Designing a minibinder against a DUF3014 domain-containing protein

The target is a DUF3014 domain-containing protein from an unclassified Roseateles, possibly a single domain of it. Its site combines short helices and loops, offering charged, polar and hydrophobic side chains.

Target sequence: MPPIAPAASVPEPAPADPLPPAGVGDALIELLGRKVVASQLRVDDFAHRVVATVDNMDRQQASSRLWPVNPTPDRFTVRQQGGHSYIDPDNGLRYAPLLLLVETVDMAQLADLYRRMYPMLQAAYVELGYPKGRFNDRLLAVVDHLLDAPVPDGPLEVKLPAFDPSVQPPRPWVLYQFADPALESLSAGQKWLLRLGPVNERRIKTRLVQLKRELLAESGSTH

Starting minibinder, 86 residues: MSRRERRRREYARQAREYAREEVKLLWNLMKEFDEFVAERARDILEEGSDPEEVARQLERRFLEESENFREVWERLEDIEEAYRRR

Predicted complex (target, then binder):
């Protein structure tokens, strides 16, 4: 009986023309345009920001200070209904610049840039304390993890602890938790997807599926 | 005990429970970092890894964990400030 062939593995990118670190800004401008890069991206230390962000997505906390994109403008908002707080349907409008970026980027070109950047992404991953890890494997696992996030059917209830009316927390909009403990226990990345609202979450997931397909395509499969 | 006093005790209880969950999150972040440090120590002591490379890994990881810790800590400080009136 012949031995069972090992399952096909996804080889790490090995670009013939790797992107030097000094070229990251120009490459992002070529992919996304100067205005998007200037207004929405943190180009400084970009590879480390990408790696740290991916590494945090399945953990309990993912500080936006580490992200390669600028914070979403304005505050998180809720709507009161019948004594309960729900994520405001208009809260999703805060993400419009990000959603526009995600939906207009050419995924094949993004995947090509990723492959050219891969040596620096892998180096950043090793520097983060994974000397035997492959960032490509980590990225694909995190994409699958994010795709597993639920897409709720209706408005998401959130809560604050009830504060004494004479006592006001300085920033109540950062204290909201999902009222459903099963949702609150999700990873930081999955909870971020939920806070986008279901329409935006589905939009992001559609692009993650397309990105995954491009990442799984072998670099030599296209002639 | 008056209705007003009962409401105040209820508010304080809810804030303490929220704060307890935030402290648990800080504790988990600290445990994850401690385990990371222990693994890096074994890399030096058991596998002969270069201590300067391990030190850079620890520094980089500490910077990441500090940002996550600070974000949780700020939420806890918000709750504490709200109840510091006594």
């Amino acid at each position: 009986m012949p031995p069972i062939a090992p399952a096909a593995s996804v080889p790490e990118p090995a670009p013939a023309d790797p992107l030097p670190p000094a070229g990251v800004g120009d490459a992002l401008i070529e992919l996304l345009g100067r205005k998007v890069v200037a207004s929405q991206l943190r180009v400084d230390d970009f590879a480390h920001r990408v790696v740290a962000t991916v590494d945090n997505m399945d953990r309990q906390q993912a500080s936006s200070r580490l992200w390669p994109v600028n914070p979403t403008p304005d505050r998180f908002t809720v709507r009161q209904q019948g004594g309960h707080s729900y994520i405001d349907p208009d809260n999703g409008l805060r993400y419009a610049p990000l959603l526009l970026l995600v939906e207009t980027v050419d995924m094949a070109q993004l995947a090509d840039l990723y492959r050219r950047m891969y040596p620096m992404l892998q180096a950043a991953y090793v520097e983060l304390g994974y000397p035997k890890g492959r960032f490509n494997d980590r990225l694909l696992a995190v994409v699958d993890h994010l795709l597993d996030a639920p897409v709720p059917d209706g408005p998401l209830e959130v809560k604050l602890p009830a504060f004494d009316p004479s006592v006001q927390p300085p920033r109540p909009w950062v204290l909201y938790q999902f009222a459903d403990p099963a949702l609150e226990s999700l990873s930081a990345g999955q909870k971020w997807l939920l806070r986008l609202g279901p329409v935006n979450e589905r939009r992001i997931k559609t692009r993650l599926v397309q990105l995954k397909r491009e990442l799984l395509a072998e670099s030599g499969s296209t002639h | 005990m008056s209705r007003r006093e009962r409401r105040r005790r209820e508010y304080a209880r809810q804030a303490r429970e929220y704060a307890r969950e935030e402290v648990k999150l800080l504790w988990n972040l600290m445990k994850e970092f401690d385990e990371f440090v222990a693994e890096r120590a074994r890399d030096i002591l058991e596998e002969g890894s270069d201590p300067e490379e391990v030190a850079r890994q620890l520094e980089r990881r500490f910077l990441e964990e500090s940002e996550n810790f600070r974000e949780v800590w700020e939420r806890l400080e918000d709750i504490e400030e709200a109840y510091r009136r006594r």

All structures and binding outcomes here come from computation, with nothing measured. Each design makes substitutions in the binder and is compared with the baseline, the best design so far.

What does E81R, in the binder's third helix, do?

Result: It is predicted to be neutral, and the baseline stays. Glu81 only grazes target Pro170 and arginine finds no lasting partner, suggesting a peripheral position.

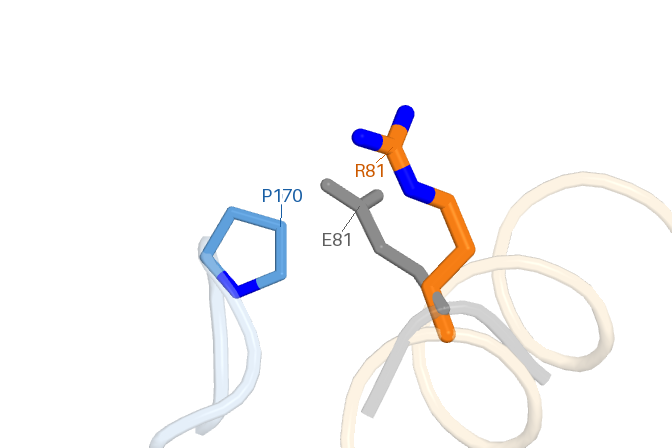
E81R beside target Pro170, with the old side chain gray, the new one orange and the target blue. These views use one predicted model apiece and draw its polar contacts as dashes; the text counts only contacts that most of the models share.

How do Y18M, E67Y and R75S fare together?

Result: The design is predicted to bind far worse and cannot be placed reliably. In the baseline, binder Tyr18 rests on target Pro161, Leu175 and Gln177, binder Glu67 on target Arg65 and Leu66, and binder Arg75 on target Val174 and Leu175. The blame cannot be divided.

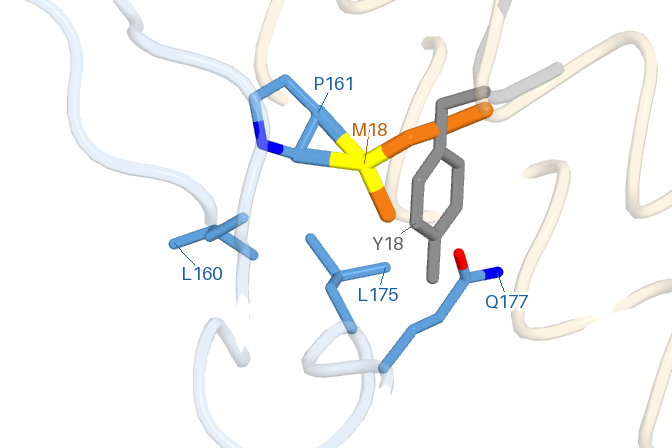
Y18M with target Leu160, Pro161, Leu175 and Gln177.

What follows from pairing Y18D, in the second helix, with Y83L, in the third?

Result: The modelled interface deteriorates sharply. Binder Asp18 retains target Pro161 but loses Leu175 and Gln177. Binder Leu83 gives up the tyrosine's packing on target Phe163 and its hydrogen bond to the Asp164 backbone. Both replacements probably lack the reach of the rings.

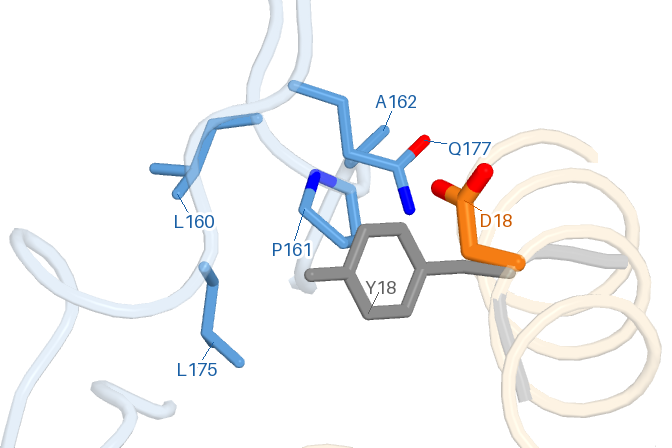
Y18D with target Pro161, Leu175 and Gln177.

What about L25M, R61Q and N68Q?

Result: The set is predicted to be strongly deleterious, leaving no dependable binding mode. It alters binder Leu25, which touches target Gln60, and removes binder Arg61's salt bridge to target Asp55. It also lengthens binder Asn68, whose hydrogen bonds to target Asn56 and the Ser63 backbone may need the shorter amide.

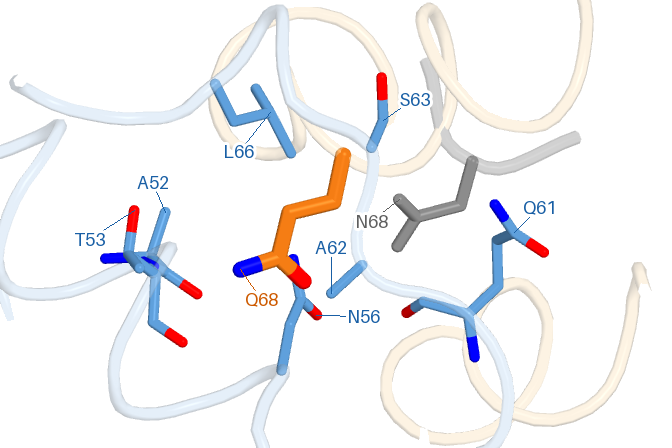
N68Q laid onto the baseline pose, near target Asn56, Gln61 and Ser63.

How does the second helix respond to N28Q and F36V?

Result: Predicted binding is far worse, and the binder's placement becomes uncertain. Binder Asn28 only brushes target Gln60, while binder Phe36 lies against target Gly129. Valine may cover that glycine poorly, but these sparse contacts do not fully explain the loss.

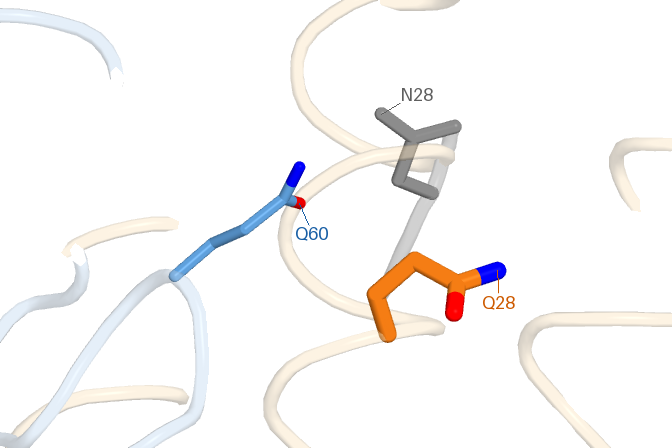
N28Q laid onto the baseline pose, near target Gln60.

What is the effect of Y18S, E32A and Y83L?

Result: This design is predicted to bind worse. Binder Ser18 reaches only target Pro161, and binder Leu83 has no stable contact. Alanine removes binder Glu32's salt bridge to target Arg59, and the bridge from binder Glu64 disappears too.

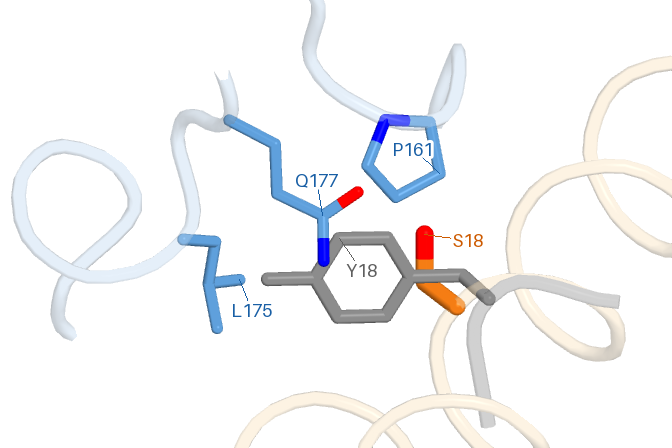
Y18S with target Pro161, Leu175 and Gln177.

What happens with E74P in the third helix?

Result: It is predicted to be highly deleterious, with no trustworthy complex. The substitution removes a salt bridge to target Arg65. Proline also lacks the backbone hydrogen that helices use for bonding, so it may distort this one.

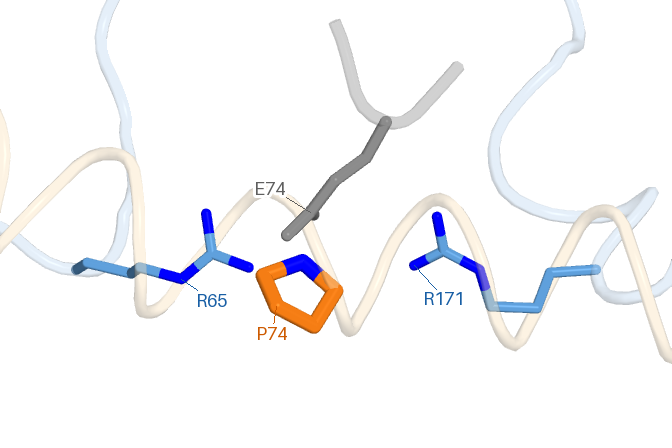
E74P laid onto the baseline pose, near target Arg65 and Arg171.

How does Q14W fare in the loop before the second helix?

Result: The modelled interface deteriorates. Binder Gln14 hydrogen-bonds to the backbone of target Ala162, whereas tryptophan leans on target Pro161. The new packing apparently fails to compensate, and binder Glu64 also loses its bridge to target Arg59.

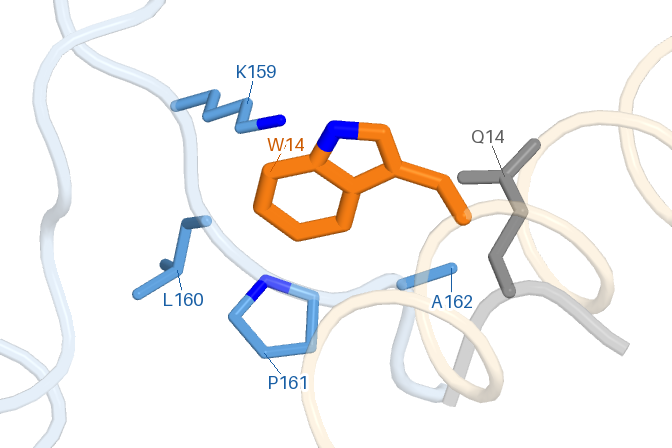
Q14W with target Lys159, Leu160, Pro161 and Ala162.

What does Y18N do alone?

Result: Binding is predicted to be worse. Asparagine keeps contact with target Pro161 but not Leu175 or Gln177. This isolated change suggests that the large tyrosine ring spans a surface that a small polar side chain cannot.

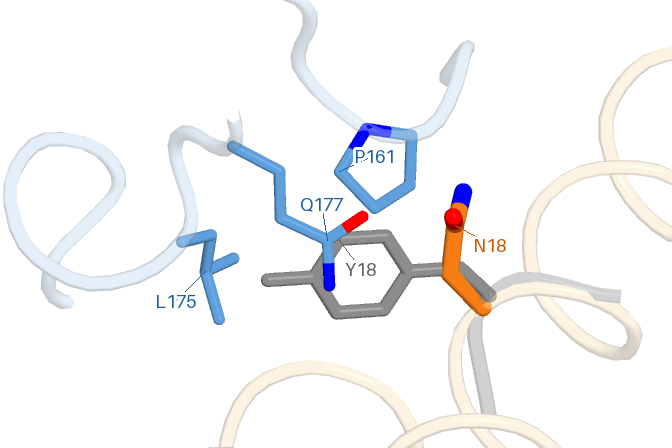
Y18N with target Pro161, Leu175 and Gln177.

And R75F alone, in the third helix?

Result: The design is predicted to bind far worse, without a credible docking arrangement. Binder Arg75 lies against target Val174 and Leu175 while hydrogen-bonding to target Gln61. Phenylalanine is rigid and cannot make that bond, which may explain the loss.

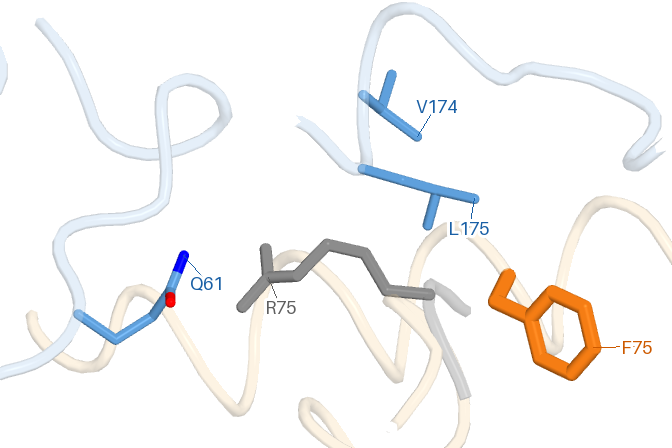
R75F laid onto the baseline pose, near target Gln61, Val174 and Leu175.

What if R75T accompanies A82F?

Result: The pair is predicted to be strongly deleterious, and the binding geometry is unresolved. Threonine probably cannot match the arginine's reach. Binder Ala82 sits against target Phe163 and Pro169, where a ring might be crowded, though that effect is not isolated.

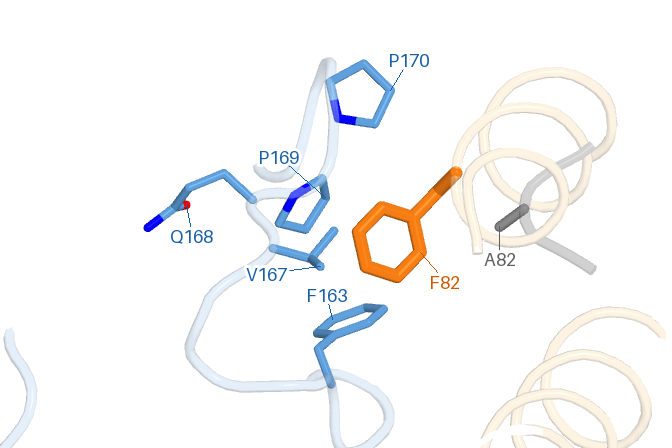
A82F with target Phe163, Val167, Gln168, Pro169 and Pro170.

How do Y18N, R61Q and E67Q combine?

Result: Predicted binding is far worse, with no reliable placement. Since Y18N alone costs less, the glutamines likely add to the damage. They remove binder Arg61's positive charge beside target Asp55 and binder Glu67's negative charge beside target Arg65.

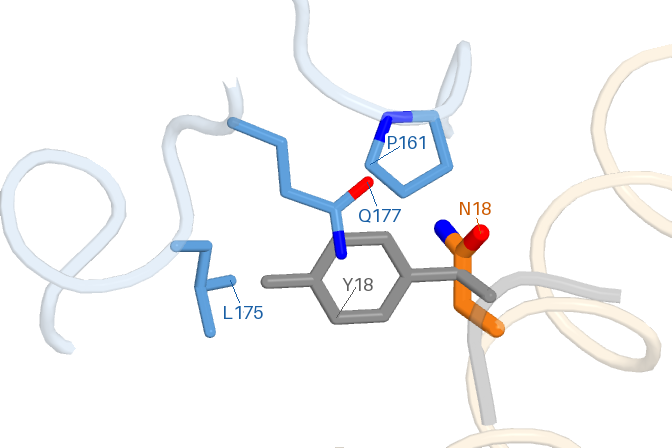
Y18N laid onto the baseline pose, near target Pro161, Leu175 and Gln177.

What does E71Y do in the third helix?

Result: The modelled interface deteriorates greatly. Tyrosine touches target Gln61 and Ser63 but loses the glutamate's hydrogen bond to Gln61, and binder Glu67 stops packing against target Arg65. This polar spot seems ill suited to a bulky ring.

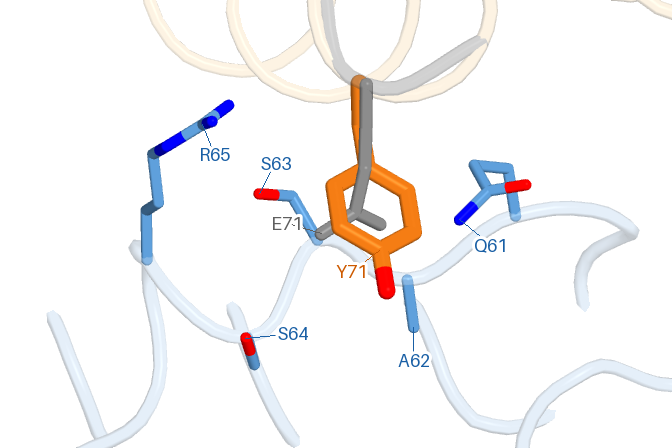
E71Y with target Gln61, Ser63 and Arg65.

What comes of A15R, R61I and E64A together?

Result: The design is predicted to bind much worse. Binder Ile61 meets target Leu128 and Gly129 but forfeits polar bonds to Asp55 and Tyr130. Binder Ala64 loses those to target Asn56 and Arg59 while hardly packing at all, and binder Arg15 finds no steady partner. No single cause is isolated.

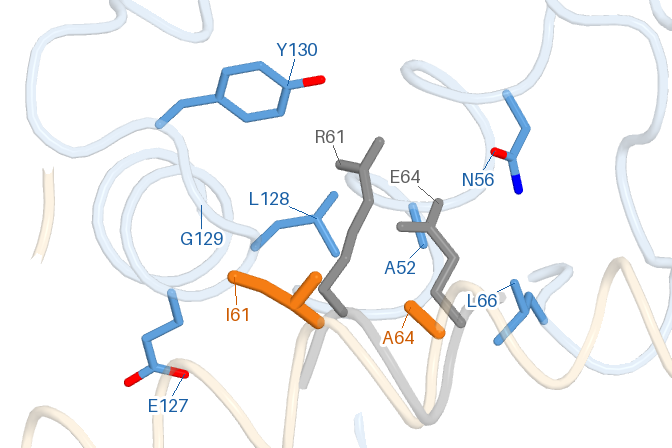
E64A and R61I with target Asn56, Leu66, Leu128, Gly129 and Tyr130.

How do R60M and E71D, both in the third helix, fare?

Result: The pair is predicted to be beneficial and enters the baseline. Binder Asp71 keeps the hydrogen bond to target Gln61, adding one to Ser63 and a salt bridge to Arg65. Binder Met60 loses polar bonds to target Asp45 and His48 but still touches His48 and Glu127, while binder Arg56 gains a bridge to that glutamate. The shorter acid plausibly fits better, although neither substitution is tested alone.

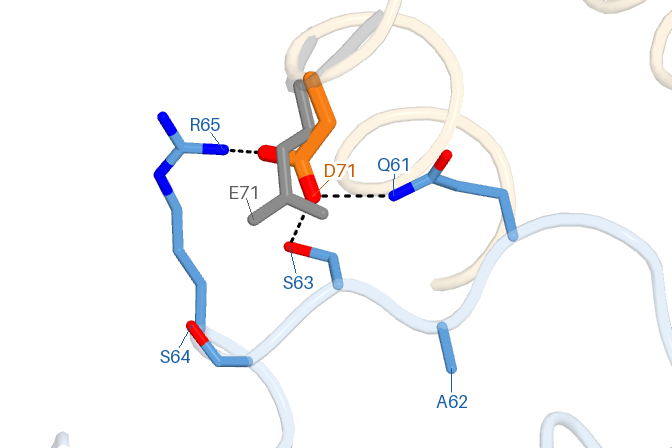
E71D with target Gln61, Ser63 and Arg65.

What does E64V do in the same helix?

Result: The modelled interface improves, and E64V is carried forward. Binder Glu64 bonds to target Asn56 and Arg59 but sits near the like charge of Asp55. Valine nestles against target Ala52, Leu66 and Leu128. It probably relieves repulsion while filling hydrophobic space that the earlier alanine scarcely reaches.

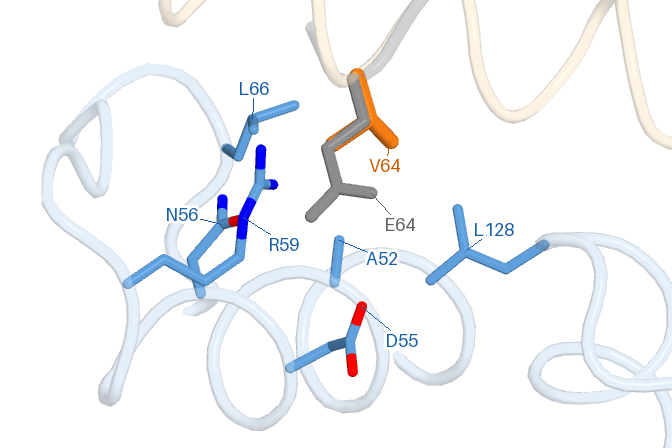
E64V with target Ala52, Asp55, Asn56, Arg59, Leu66 and Leu128.

What is the effect of Y11I with M60K?

Result: They are predicted to be neutral, so the baseline is unchanged. In the binder's loop, Ile11 keeps the tyrosine's contacts with target Ala162, Phe163 and Asp164, though not Pro165. Binder Lys60 touches target Glu127 as methionine does.

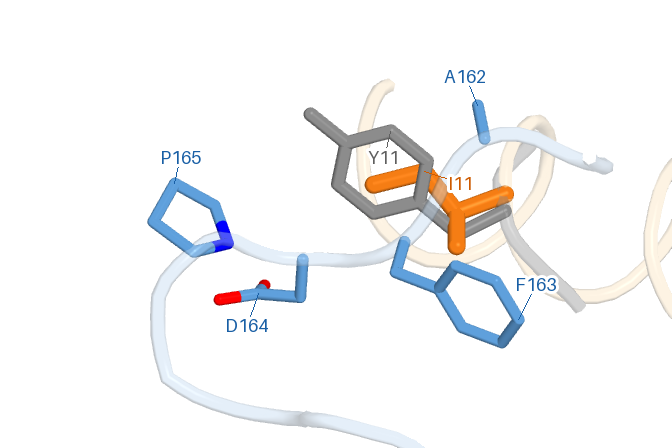
Y11I with target Ala162, Phe163, Asp164 and Pro165.

What happens with Q14S, A15P and F36M?

Result: The design is predicted to bind better and becomes the baseline. Binder Ser14 loses the hydrogen bond to target Ala162, but the backbone of binder Arg13 supplies one. Binder Pro15, at a helix start where proline is usually tolerated, lies against target Pro161, Ala162 and Phe163 as binder Tyr11 moves away. Binder Met36 keeps target Gly129 and adds Tyr130. The credit belongs to the set.

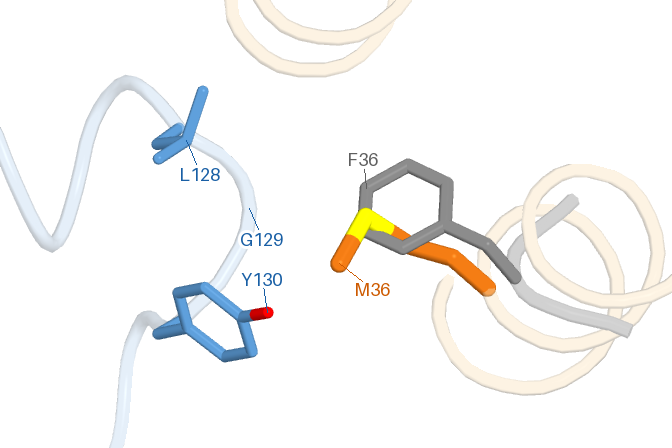
F36M with target Leu128, Gly129 and Tyr130.

The best design carries Q14S, A15P, F36M, R60M, E64V and E71D, and is predicted to bind far better than the start, with a confidently modelled interface.

Final sequence: MSRRERRRREYARSPREYAREEVKLLWNLMKEFDEMVAERARDILEEGSDPEEVARQLEMRFLVESENFRDVWERLEDIEEAYRRR

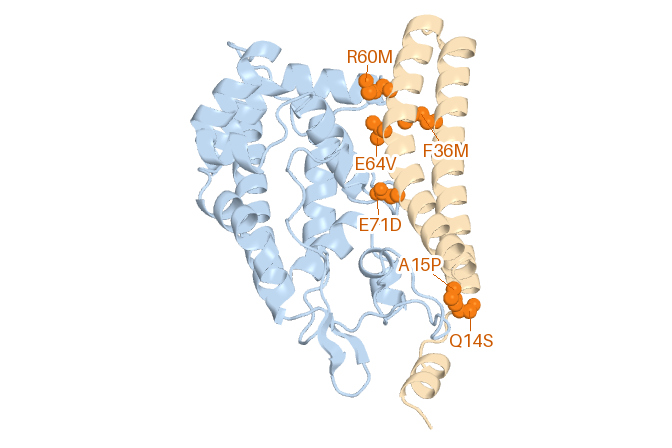
The final complex, with the target pale blue, the binder pale orange and the substituted side chains as orange spheres.

The predictions favor a mostly polar third helix with a compact hydrophobic residue, binder Val64, against target Ala52 and Leu128. Around it, they favor binder Arg61 opposite target Asp55, binder Asn68 bonding to target Asn56, and acids at binder positions 67, 71 and 74 around target Arg65. Binder Arg75 supplies both a hydrogen bond and packing. The evidence for positions 61, 67 and 68, and for aspartate at 71, comes only from combined substitutions.

On the second helix, the predictions favor a large ring, binder Tyr18, across target Pro161, Leu175 and Gln177, with binder Pro15 and Met36 supported as part of a set. They disfavor small polar residues at binder position 18, tryptophan at 14, aromatic rings at 71 or 75, and proline within the helix at 74.